# Editing a minibinder against an ABC transporter ATP-binding protein

The target was an ABC transporter ATP-binding protein from Bacillota.

Target sequence: MTVANMKDVIKRFGNVQALDHVSFEIQEGEVLGLLGPNGAGKTTAIRALAGLIGSDSGEIMLFGEKQEVNNIRLKQHLGLITQEVTVFEELTAEENLRFFGGLYGVKGDKLRQRVKETLEFVGLSEHSKKAPGKFSGGMQRRLNIACALVHSPKLLFGAVDAS

Starting binder: MNTKNIRVTPHPFIGKDGTPKKIYFLAIKKSSKLYRKFLKLIIKLADKGKDPSKKEVKKAIKEIFKDDDDDEDDLELFLSLLQ

Backbone model:
């Protein structure tokens, strides 16, 4: 069963057509990866799928429903790994993960377990009590990845730049 | 361009220099070892900055796949996308 798709999606920013009739589908039990050079529209595609931006035409569907801008109900099932780090610099790594996990409904012992597991997965266990303002750029990006995973999303979007 | 673990949909675009380029949409099976390897690739490249070259990406892929002969078709697919 198709759990996510775009059908002839166009997105423009001024004179730049960031998405030009983009079509693809993701079936149940699959995740979306994107591979391509920087500036190819990968982040735009992810943001449009997630409802963070709208499209100019075409259709975007998630979980059998039309995706619309700021659909918070669908967002709880998504994990978005983007290039831009969006963590709270004043909170520790552990506190960031508790915030994002809690935001999407993970509570109690499960939240504690997921926070530990995702810190281990991205290699930040030894830095759990440190604020990301003290992190290297690589460590900040690793925390950003962990924040996208902590709530065990049903559908994960991740991108790899290769210029 | 598919393996048992991944379906690839290419999408052409014109780069800033006017050359034709592609973005690849990868549908990766969650049940496969390839899913965790893709996540490990993203994490590994996070240490190298925002704009890794194709050479850097190929190196990272080879390092991640070197201990798993079951993924040879997947390895060859990923390397072919970075030509």
């Amino acid at each position: 069963m198709t759990v996510a798709n775009m059908k002839d999606v166009i997105k423009r920013f001024g004179n730049v057509q960031a998405l030009d009739h983009v079509s693809f589908e993701i079936q149940e039990g699959e995740v979306l990866g994107l591979l391509g050079p920087n500036g190819a529209g990968k982040t735009t595609a992810i943001r449009a799928l997630a409802g963070l931006i709208g499209s100019d035409s075409g259709e975007i569907m998630l979980f059998g429903e039309k995706q619309e801008v700021n659909n918070i109900r669908l967002k709880q099932h998504l994990g978005l790994i983007t290039q831009e780090v969006t963590v709270f610099e004043e909170l520790t790594a552990e506190e960031n993960l508790r915030f994002f996990g809690g935001l999407y409904g993970v509570k109690g012992d499960k939240l504690r377990q997921r926070v530990k597991e995702t810190l281990e997965f991205v290699g930040l266990s030894e830095h759990s009590k440190k604020a990301p303002g003290k992190f290297s750029g690589g460590m900040q990006r690793r925390l950003n990845i962990a924040c996208a995973l902590v709530h065990s999303p049903k559908l994960l979007f991740g991108a790899v730049d290769a210029s | 361009m598919n393996t048992k673990n991944i379906r690839v949909t290419p999408h052409p675009f014109i780069g800033k220099d006017g050359t034709p380029k592609k973005i690849y949409f990868l549908a990766i099976k969650k049940s496969s070892k390839l899913y965790r390897k893709f996540l490990k690739l993203i994490i590994k490249l996070a240490d190298k900055g925002k704009d890794p070259s194709k050479k850097e990406v190929k190196k990272a892929i080879k390092e991640i796949f070197k201990d798993d002969d079951d993924d040879e078709d997947d390895l060859e697919l990923f390397l072919s996308l970075l030509q």

No experiment stands behind these structures or binding outcomes; all are computed predictions.

## F25V, A27Y, I43V and L81F

The binder carrying F25V, A27Y, I43V and L81F was predicted to bind far worse than the template, the best design so far and initially the starting binder. Binder F25 had packed against target V22, F24, L32, L34 and A45, a hydrophobic patch that valine might underfill. The new complex could not be modelled reliably, so the cause remained uncertain.

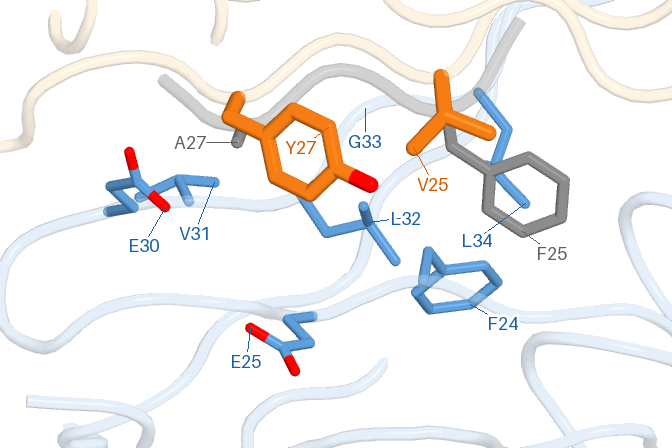
F25V and A27Y near target F24, E30 and L32, with old side chains gray, new ones orange and target residues blue. Dashes in these pictures mark polar contacts in a single prediction; a bond that most other predictions lack is treated as absent in the text.

## Y35K, R36Q, I43K and S53P

The predicted effect of Y35K, R36Q, I43K and S53P on affinity was detrimental. Binder I43 had nestled against target F121, V122, R142 and I145, whereas lysine only hydrogen-bonded to the F121 backbone. Binder positions 35 and 36 also lost target L156 and F121, respectively, suggesting that reduced nonpolar packing was costly.

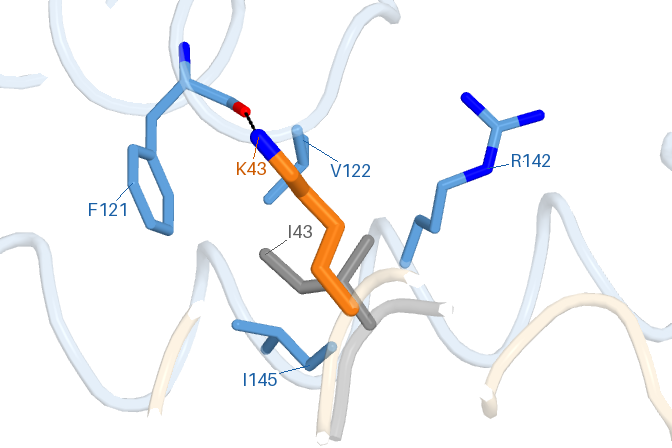
I43K beside target F121, V122, R142 and I145.

## Y24W, L26I, K40V and D51E

For the Y24W, L26I, K40V and D51E variant, predicted binding deteriorated sharply. The edited strand kept its backbone hydrogen bonds, and binder E51 remained near the like charge of target D161. However, binder F38 lost target G158 and V160, and binder Y35 lost target L156, possibly reflecting a shifted first helix.

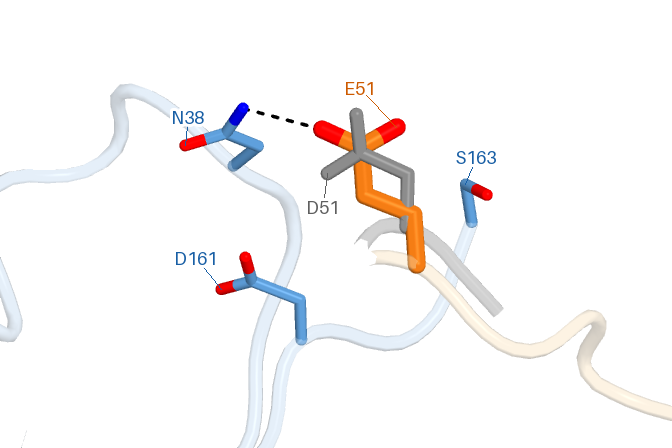
D51E beside target N38, D161 and S163.

## K30R and S53N

The design carrying K30R and S53N was predicted to bind about as well as the template, which was retained. In a binder loop, R30 kept the backbone bond to target G29 and added a hydrogen bond to the target P153 backbone, but stopped packing against G29 and E30. These changes may have offset each other; binder position 53 stayed peripheral.

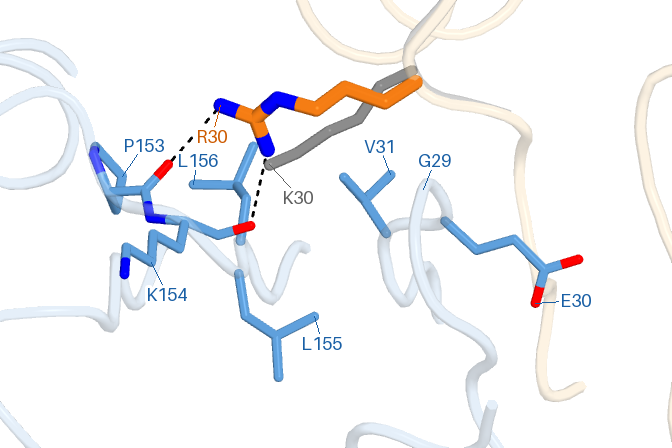
K30R near target G29, V31, P153 and K154.

## H11T, K29R, P52K and L82F

The expected effect of H11T, K29R, P52K and L82F on affinity was strongly detrimental. On the binder's first strand, T11 lost histidine's hydrogen bond to the target D20 backbone and its packing against V22. Binder K52 gave up proline's packing against target D161 and backbone bond to S163. Either loss could have mattered.

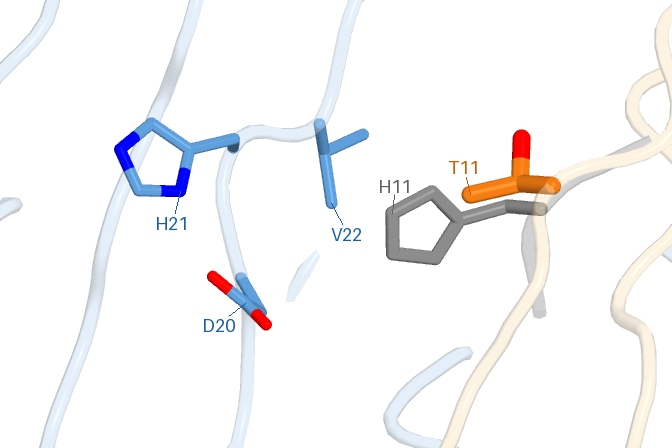
H11T beside target D20, H21 and V22.

## K21F and I42M

For the K21F and I42M variant, predicted binding improved, and it became the template. Binder F21 lay against target P37, as lysine had. In the first helix, binder M42 kept target I81 and G158 while exchanging I145 for V160. Flexible methionine may have fitted this nonpolar surface better, although neither edit was tested alone.

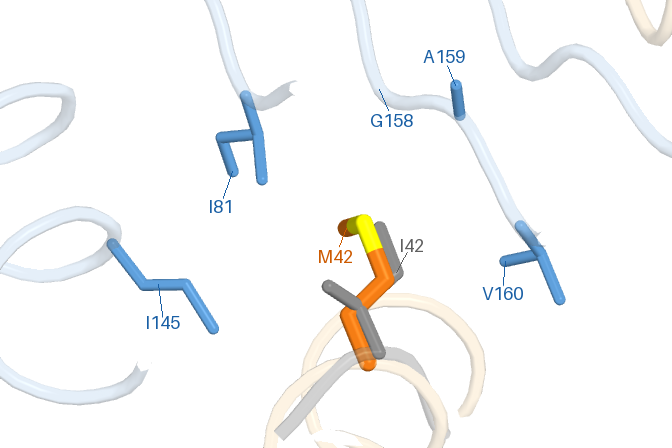
I42M among target I81, I145, G158 and V160.

## H11E, I23T, I43V and D70E

The binder carrying H11E, I23T, I43V and D70E fell far short of the template in predicted binding. Binder H11 had engaged target V22 and S23, but glutamate only grazed S23, a plausible source of the decline. Binder T23 traded target A40 and G41 for L34, while binder V43 kept isoleucine's partners and E70 made no lasting contact.

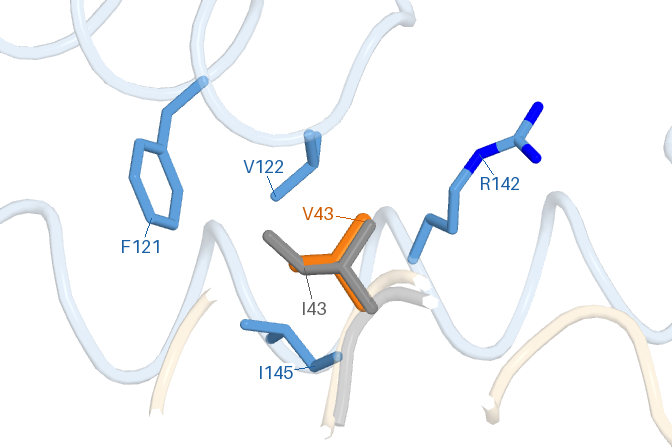
I43V beside target F121, V122, R142 and I145.

## H11Q, F13E, F25L and D51Q

The computed effect of H11Q, F13E, F25L and D51Q on affinity was severely detrimental. Binder F13 had rested against target L19, and binder F25 against the hydrophobic patch around target F24. Removing both rings may have loosened the strands' packing, but no dependable model of the complex emerged to support this.

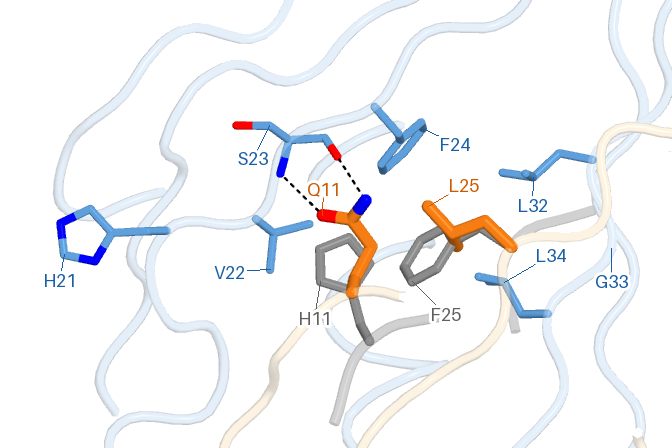
F25L and H11Q near target V22, S23, F24 and L32.

## R7K, F13Y, Y35A and R36N

For the R7K, F13Y, Y35A and R36N variant, modelled binding deteriorated. Binder K7 lost arginine's salt bridge to target E30 and hydrogen bond to the E25 backbone, suggesting that charge alone was insufficient. The shorter binder A35 and N36 scarcely reached target V31 and F121, while binder Y13 moved from target L19 to A18.

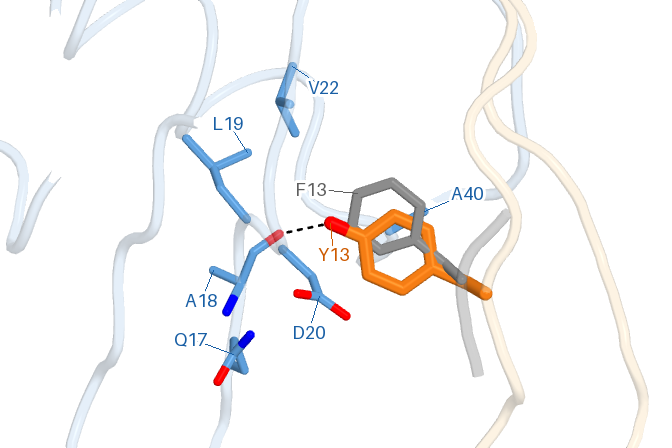
F13Y near target A18, L19 and A40.

## I14L, G15T, F21E and A27R

The design carrying I14L, G15T, F21E and A27R outperformed the template in predicted binding and replaced it. On the second strand, binder A27 had hardly reached the target; arginine hydrogen-bonded to the target E25 backbone and packed against I26 and E30. Binder R7 also gained a salt bridge to target E25.

A long, positive side chain plausibly suited this acidic edge, though A27R was not isolated. Binder L14 and T15 made no stable contacts, and binder E21 still met target P37, so that contact needed no aromatic ring.

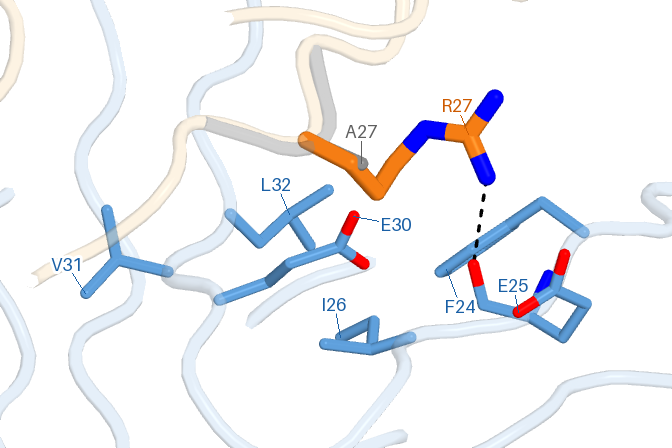
A27R beside target E25, I26 and E30.

## F38W and I43V

Essentially no effect on affinity was expected from F38W and I43V, and neither was kept. Binder W38 retained target G33 and V160 but lost G158, while binder V43 preserved isoleucine's contacts. The first helix apparently tolerated this pair of conservative hydrophobic replacements.

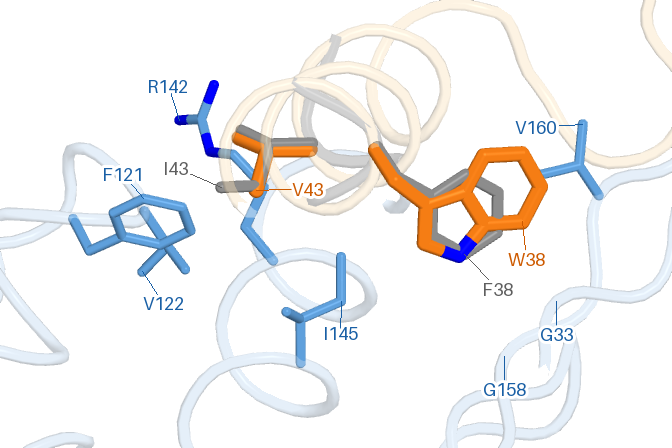
I43V and F38W near target G33, F121, I145 and V160.

## R7Y, F13I, I28Y and K50H

For the R7Y, F13I, I28Y and K50H variant, predicted binding weakened greatly. Uncharged binder Y7 lost the salt bridges to target E25 and E30, and binder I13 lost target P37. Binder Y28 added packing against target V31, but the lost charge pairing may have outweighed any gain.

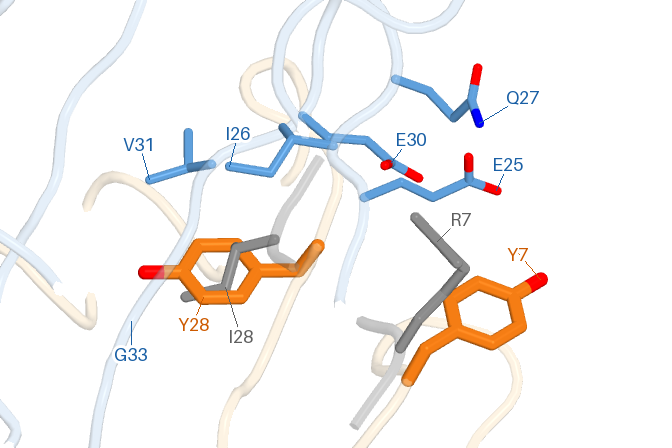
I28Y and R7Y near target E25, E30 and V31.

## K40M and L82Y

The binder carrying K40M and L82Y greatly underperformed the template in predicted binding. Binder M40 lost lysine's packing against target F121. In the third helix, binder Y82 kept target L35 and reached A162, while binder M42 lost target V160. The bulkier tyrosine might have disturbed nearby packing, but either edit could have been responsible.

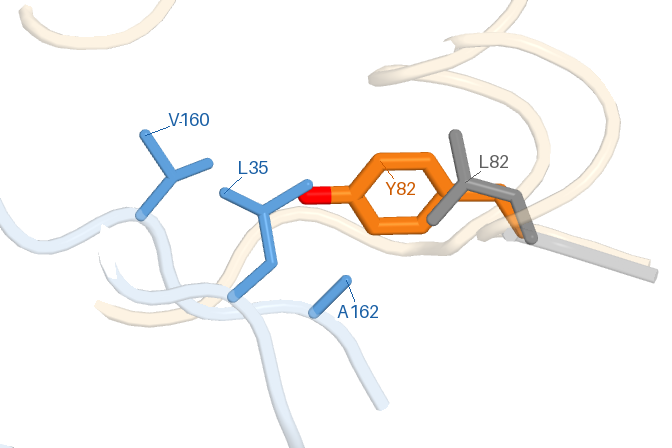
L82Y beside target L35, V160 and A162.

## L26Y, F38Y, M42I and A46V

The predicted effect of L26Y, F38Y, M42I and A46V on affinity was strongly detrimental. Binder Y26 gained target L34 and L35, and binder V46 gained target I145. However, binder Y38 and I42 only skimmed the surface their predecessors had packed against. Added bulk or a poorly accommodated hydroxyl may have unseated the first helix.

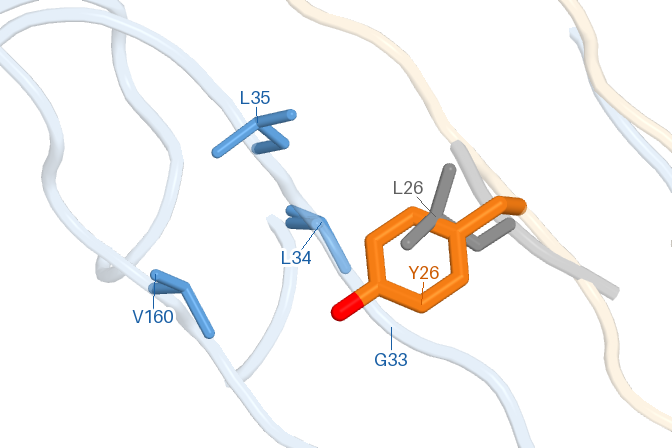
L26Y near target G33, L34, L35 and V160.

## I28Y and Y35H

For the I28Y and Y35H variant, computed binding deteriorated steeply. Binder Y28 again added packing against target V31, which binder H35 also still touched. Elsewhere, binder R7 lost its salt bridge to target E25, and binder H11 and K30 lost hydrogen bonds to target D20 and K154. Crowding by tyrosine was possible, but the local contacts did not explain so large a decline.

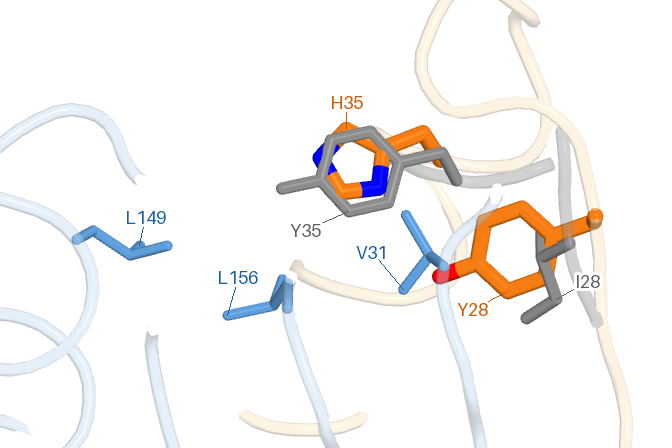
I28Y and Y35H near target V31, L149 and L156.

## I23T and F38W

The design carrying I23T and F38W roughly matched the template in predicted binding and was not adopted. Binder T23 exchanged target L34 and A40 for K42, and binder W38 again kept target G33 and V160. With I23T and I43V each tolerated alongside F38W, H11E became the likelier cause of the earlier decline that involved all three.

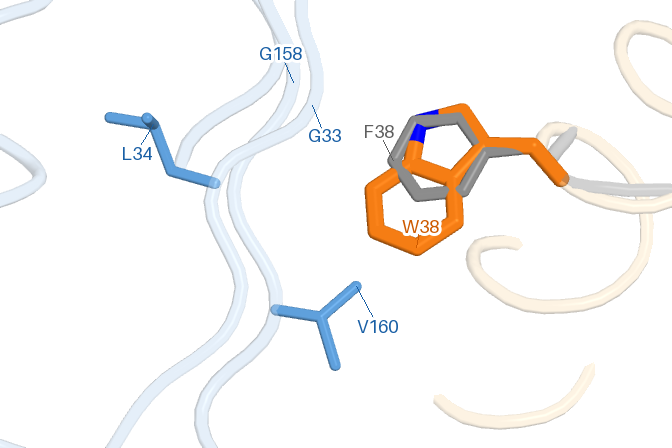
F38W beside target G33, L34, G158 and V160.

## The final design

The best design carried I14L, G15T, K21E (by way of K21F), A27R and I42M. It was predicted to bind better than the starting binder, with a confidently modelled interface.

Final binder: MNTKNIRVTPHPFLTKDGTPEKIYFLRIKKSSKLYRKFLKLMIKLADKGKDPSKKEVKKAIKEIFKDDDDDEDDLELFLSLLQ

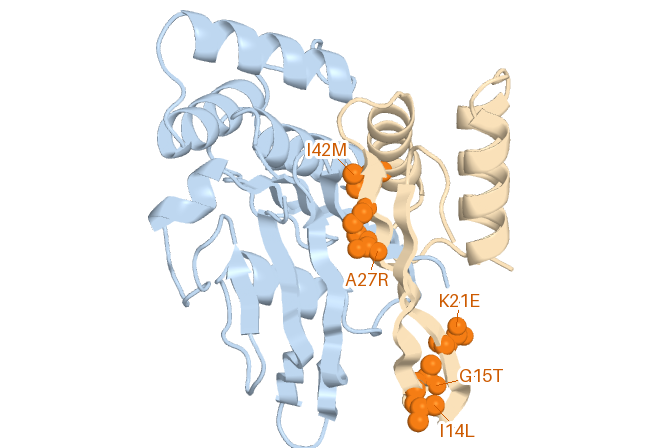
The final complex, with the target pale blue, the binder pale orange and side chains that differ from the start as orange spheres.

The predictions favored a binder strand paired through the backbones of Y24, L26 and I28 with target L35, G33 and V31, with binder F25 covering the adjacent hydrophobic patch. Around it, they favored arginines at binder positions 7 and 27 facing target E25 and E30, and histidine at 11 near target V22.

On the binder's first helix, they favored hydrophobic side chains: phenylalanine or tryptophan at 38 and methionine at 42 against target V160, and isoleucine or valine at 43 against target F121 and I145. Binder Y35, P52 and L82 supplied further packing.

Designs fared worse in the predictions when they replaced binder R7, H11 or F25, put a charge at 43, or introduced aromatic rings at 26, 28 or 82. Those edits always came with others, so each is a suspected liability to avoid rather than an isolated cause.